# Side-chain swaps in a minibinder against a tRNA-binding protein

The target is a tRNA-binding protein from a SAR116 cluster bacterium.

Target sequence: MLSSNNEEISINDFSKLNLVLGTILEASKNVKAKKPAYILKIDFGTKVGLKYTSAQITNYPLKELIGRQVVAVCNLPSKKVAGFTSEVLILGAISGKNVHLLRPDIELENGTLIG

Starting binder sequence: GLPPETRAEVRRLAETARETLRAGRPRPVRALVRSLIRLAKVEELRAIARAIRRAGSPEEADRLFERFLRAIQ

Modelled complex:
Amino acid sequence: MLSSNNEEISINDFSKLNLVLGTILEASKNVKAKKPAYILKIDFGTKVGLKYTSAQITNYPLKELIGRQVVAVCNLPSKKVAGFTSEVLILGAISGKNVHLLRPDIELENGTLIG
Amino acid sequence: GLPPETRAEVRRLAETARETLRAGRPRPVRALVRSLIRLAKVEELRAIARAIRRAGSPEEADRLFERFLRAIQ
């Protein structure tokens, strides 16, 4: 969504996002969340490291998430969500109530930049 | 060796990867082992993890996971 009322942004604005590829190492239910959500531990490679986030992606069984590559914004301020601190924002395509995670067509190194 | 917290995290990752292997999901195992190689930080453990990556069968990989889990203790 554009920032307000279909406003254009610059390539410099886009370039401010640290979009990085990671691999989900652990996934479990966020038991404190009112809406169904998972807590994820994700390996973003050497520079970004291990990060945690809460995501409303319960359309996936937990076991399908383990080892899955995902795209995330890694330079947002941490945000408390349902008593949990989310450090990154994973990207997904939204179709109705479902979220479909983004990843490259091939497996790549954790920490690969997305541009 | 590894700091106790790091050792616990690396052990947990290896256990998760082994469970994923036993569930018959080889692609996620490959991804998890890639992280295991990076996170192990001790050359003995990294060598075993690289051997897991190159294993020619699930049975060989499972034996190597056991070796890894024994070595990290």

All structures and binding outcomes here are computational predictions, and none has been measured.

## Contacts around target E107 and L25

The first variant carries R30H in the binder's second helix, and computed binding is essentially unchanged. Arginine forms a salt bridge with target E107, whereas histidine only grazes it, so this bridge appears dispensable. The starting design remains the incumbent, the best design so far, from which each variant is made and against which it is judged.

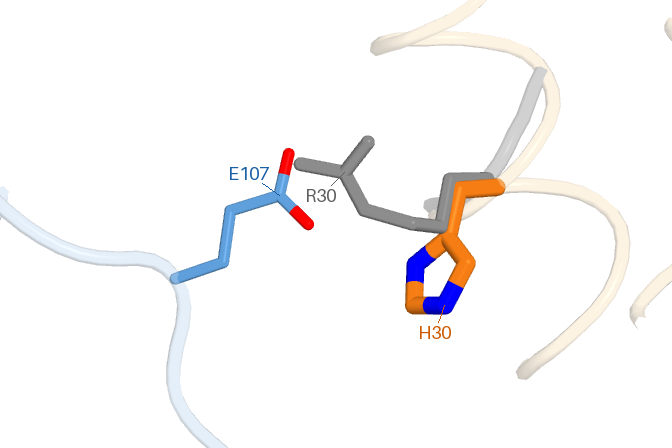
R30H beside target E107, with the old side chain in gray, the new one in orange and the target in blue. Dashes in these pictures mark polar contacts in a single prediction; the text follows the consensus of the predictions, so the two can differ.

With R12W+L32Y, computed binding goes down sharply. In the incumbent, R12 in the first helix pairs with target E26, and L32 in the second rests against target L25, I66 and G67. The variant cannot be placed reliably on the target, so its contacts are unknown, and either bulky ring could be responsible.

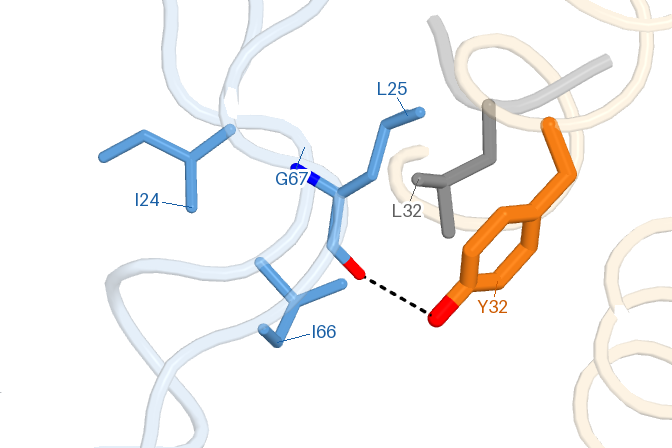
L32Y with target I24, L25, I66 and G67.

The predicted effect of L32H alone is also strongly negative. Again no dependable model of the complex emerges. Leucine probably suits the nonpolar patch at target L25 and I66 better than a flat, polar ring does.

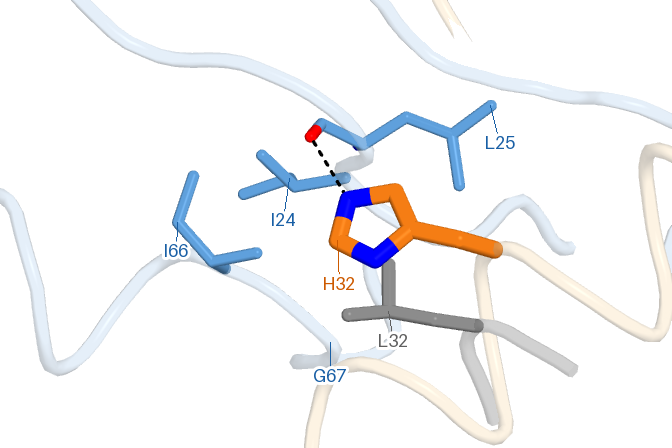
L32H with target I24, L25, I66 and G67.

## Contacts around target D43

S35A, in the second helix, brings computed binding down. The serine hydroxyl donates or accepts hydrogen bonds with target D43 and N110, while alanine merely sits against D43. Losing those bonds is the likely cost.

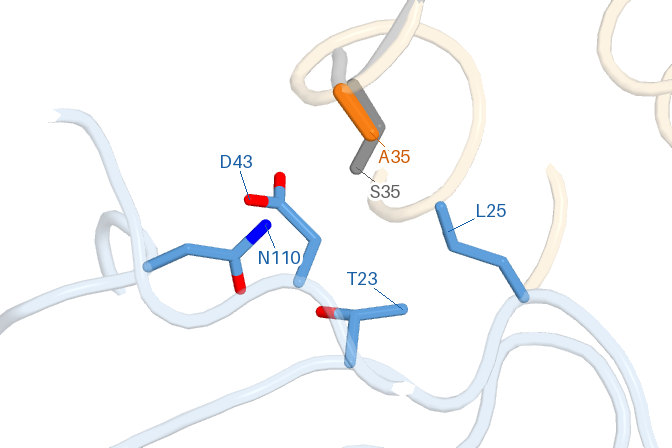
S35A among target T23, L25, D43 and N110.

For R12Y+R38N, the predicted effect is negative. Tyrosine lies against target E26 but cannot keep the salt bridge. In the second helix, binder R38 pairs with target D43 and touches G45, whereas the shorter asparagine finds no stable partner. New contacts from binder R34 to target E109 and binder S35 to target L25 do not compensate, and the two swaps cannot be separated here.

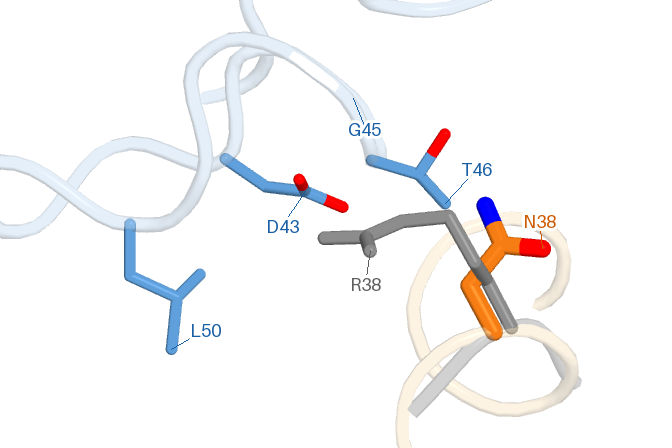
R38N near target D43, G45, T46 and L50.

## The second helix, from target G67 to the E107 loop

A31S, in the second helix, leaves computed binding about level. Alanine fits against target G67, while serine only brushes T23, G67, Q69 and E107. Binder R25 gains a hydrogen bond to the target E64 backbone and binder R34 a salt bridge to target E109, with no net predicted benefit.

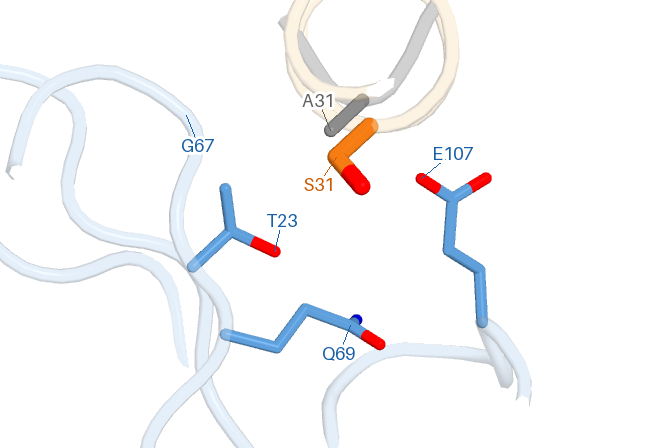
A31S among target T23, G67, Q69 and E107.

With R34Q, one helical turn further along, computed binding goes up. Arginine's salt bridge to target E107 disappears. Glutamine instead hydrogen-bonds to the backbone of target L108 and N110 and to the N110 side chain, and lies against E109. Elsewhere, binder R25 gains a backbone hydrogen bond with target E64, as does binder R27 with target P104 and D105. An amide both donates and accepts hydrogen bonds, which plausibly matches this loop better than a long, charged side chain. This variant becomes the incumbent.

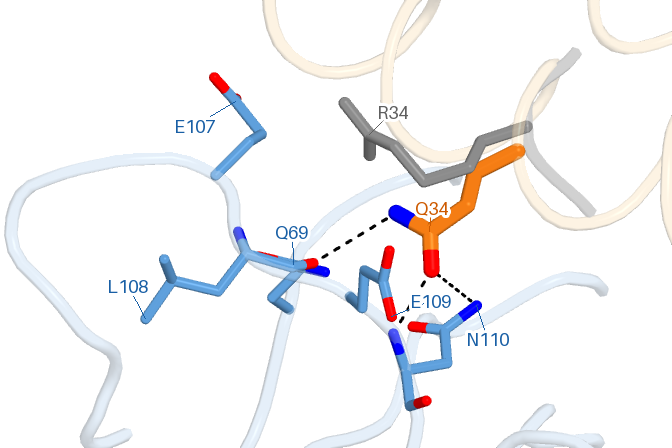
R34Q with target Q69, E107, L108, E109 and N110.

R27E+S35A has a negative predicted effect. Binder R27, near the start of the second helix, forms a salt bridge with target E107 and contacts P104, D105 and I106. Glutamate keeps no lasting contact, perhaps because this acidic stretch repels it. Alanine again loses the hydrogen bonds to target D43 and N110. Since S35A alone lowers computed binding in the starting design, the share due to R27E is unclear.

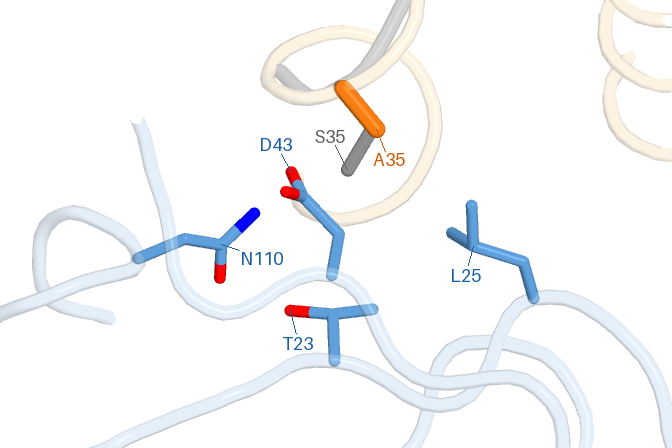
S35A with target T23, L25, D43 and N110.

Computed binding goes down steeply with P28V, early in the second helix. Proline nestles against target G67, but valine makes only glancing contact with I66 and G67. Binder R25, in the loop between the helices, loses its hydrogen bonds to the backbone of target E64 and I66, and binder R27 loses its bond to target P104. The branched side chain may disturb how this end of the helix is seated.

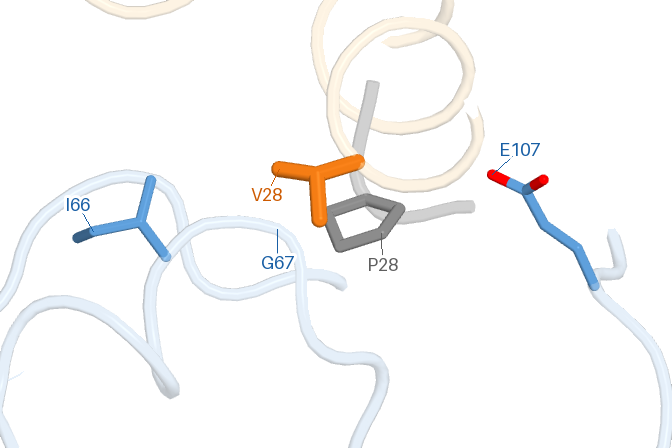
P28V near target I66, G67 and E107.

The predicted effect of A31L is neutral. In this incumbent, alanine touches target T23 and Q69, whereas leucine reaches Q69 and E107. Binder R27 loses its backbone bonds to target P104 and D105 but also moves away from the like charge of target R103, changes that may offset each other.

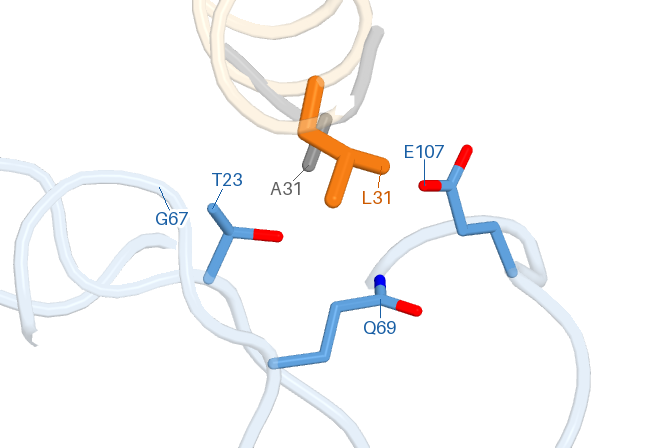
A31L among target T23, G67, Q69 and E107.

## Contacts along both helices

A31G+R38W sends computed binding far down. Glycine gives up alanine's packing with target T23 and Q69 and may loosen the helix. Tryptophan lies against target D43, T46 and L50 but lacks arginine's charge pairing with D43. Binder R27, R30 and Q34 also lose contacts with target I106, E107 and L108, respectively. Neither swap can be singled out.

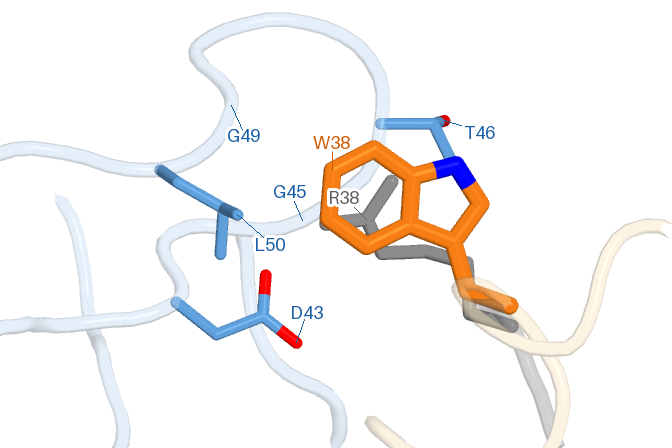
R38W with target D43, G45, T46, G49 and L50.

With R30A, computed binding holds steady. Alanine hardly reaches target E107, so the salt bridge is gone. Together with R30H, this suggests that binder position 30 contributes little.

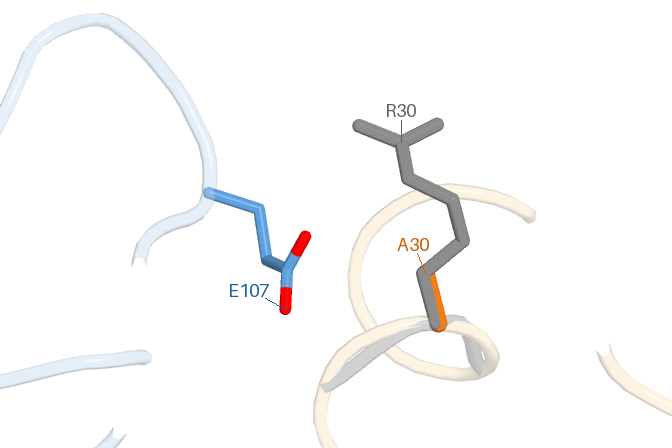
R30A beside target E107.

The variant R12Y+L32H has a large negative predicted effect. It yields no trustworthy pose, so the fate of the contacts with target E26, L25, I66 and G67 is unknown. L32H alone behaves the same way in the starting design and is the likely cause.

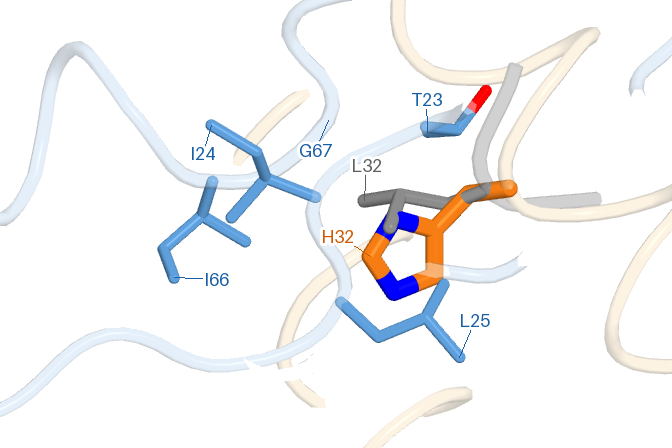
L32H with target T23, I24, L25, I66 and G67.

For P28A+A31N, the predicted effect is positive. Alanine preserves proline's contact with target G67. Asparagine keeps the packing with target T23 and Q69, extends it to E107 and adds a hydrogen bond to the G67 backbone. Binder R27 again sheds both its bonds to target P104 and D105 and its proximity to R103. The new hydrogen bond is a plausible source of the gain, although neither swap is tested alone. Both join R34Q in the new incumbent.

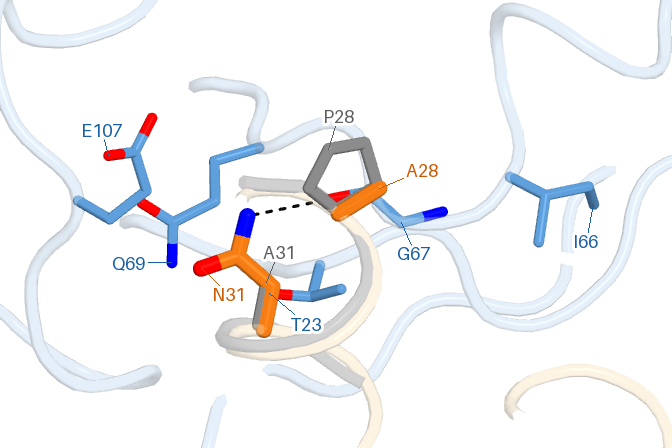
P28A+A31N among target T23, I66, G67, Q69 and E107.

R12Y by itself makes no appreciable difference to computed binding. Tyrosine trades the salt bridge with target E26 for packing and removes a positive charge near target K41, effects that may cancel. This points to R38N as the costly swap in R12Y+R38N, though that variant has a different background.

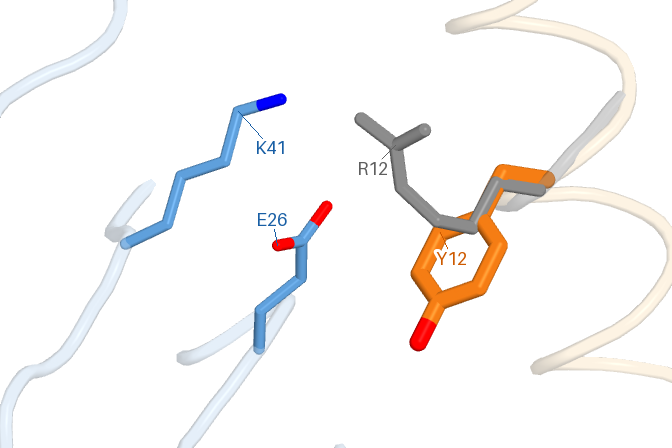
R12Y beside target E26 and K41.

Computed binding goes down markedly with N31K+S35I. Lysine retains only the contact with target Q69 and loses the bond to the G67 backbone. Isoleucine presses against target T23, L25 and D43 but cannot make serine's hydrogen bonds. Binder A28 and L32 lose contact with target G67, and binder R27 its packing with target E107, suggesting that the larger pair seats the helix less closely.

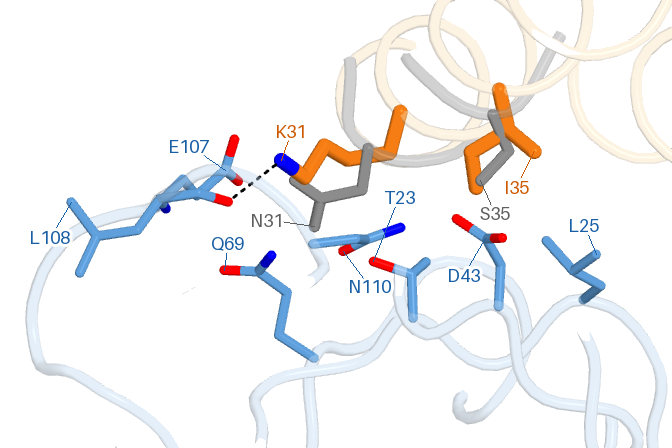
N31K+S35I with target T23, L25, D43, Q69, E107, L108 and N110.

The predicted effect of R27L is strongly negative. Arginine lies along target E107 and forms a salt bridge with it, whereas leucine touches L108 and the binder shifts position. Binder R25 loses its backbone bonds to target K63 and E64, while binder N31 gains bonds to the target L108 and N110 backbone and binder T16 meets target I66. Because R27E+S35A also loses the bridge at a smaller predicted cost, the shift probably contributes to the drop.

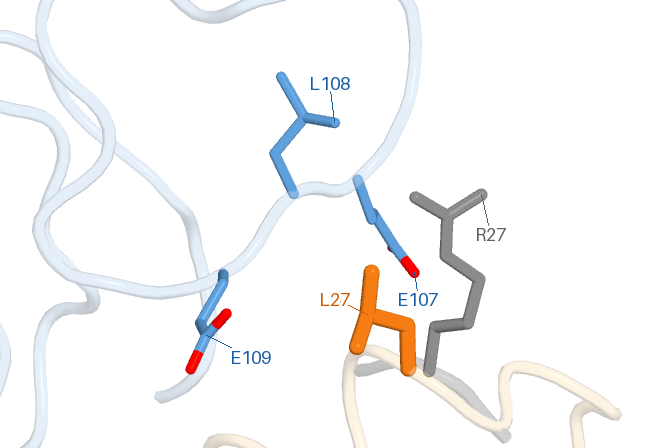
R27L near target E107, L108 and E109, with the old binder superimposed on the new pose.

## The whole interface

The best design overall carries P28A+A31N+R34Q. Its computed binding is far above that of the starting design, and its interface is predicted with confidence.

Final binder sequence: GLPPETRAEVRRLAETARETLRAGRPRAVRNLVQSLIRLAKVEELRAIARAIRRAGSPEEADRLFERFLRAIQ

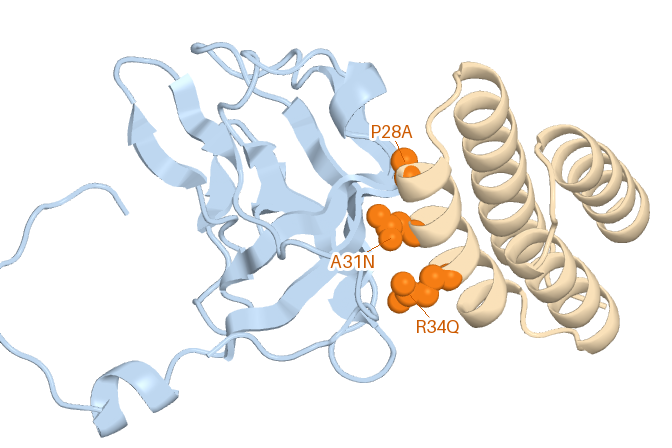
The final complex, with the target in pale blue, the binder in pale orange and the side chains that differ from the start as orange spheres.

The predictions favor a binder whose second helix combines a nonpolar anchor with hydrogen bonds to the target backbone. Leucine at binder position 32 covers target L25, I66 and G67. Glutamine at 34 engages the loop from target L108 to N110, and asparagine at 31, paired with alanine at 28, engages target G67. Target D43 is best served by a small hydroxyl at binder position 35 and, judging from combined swaps, an arginine at 38. Arginine at 27 is favored opposite target E107, while the salt bridges from binder positions 12 and 30 can be given up with little predicted change.

The predictions argue against rings at binder position 32, valine at 28, leucine at 27 and removal of the hydroxyl at 35. Glycine or lysine at 31, glutamate at 27 and uncharged residues at 38 also appear in variants with lower computed binding, but only alongside other swaps.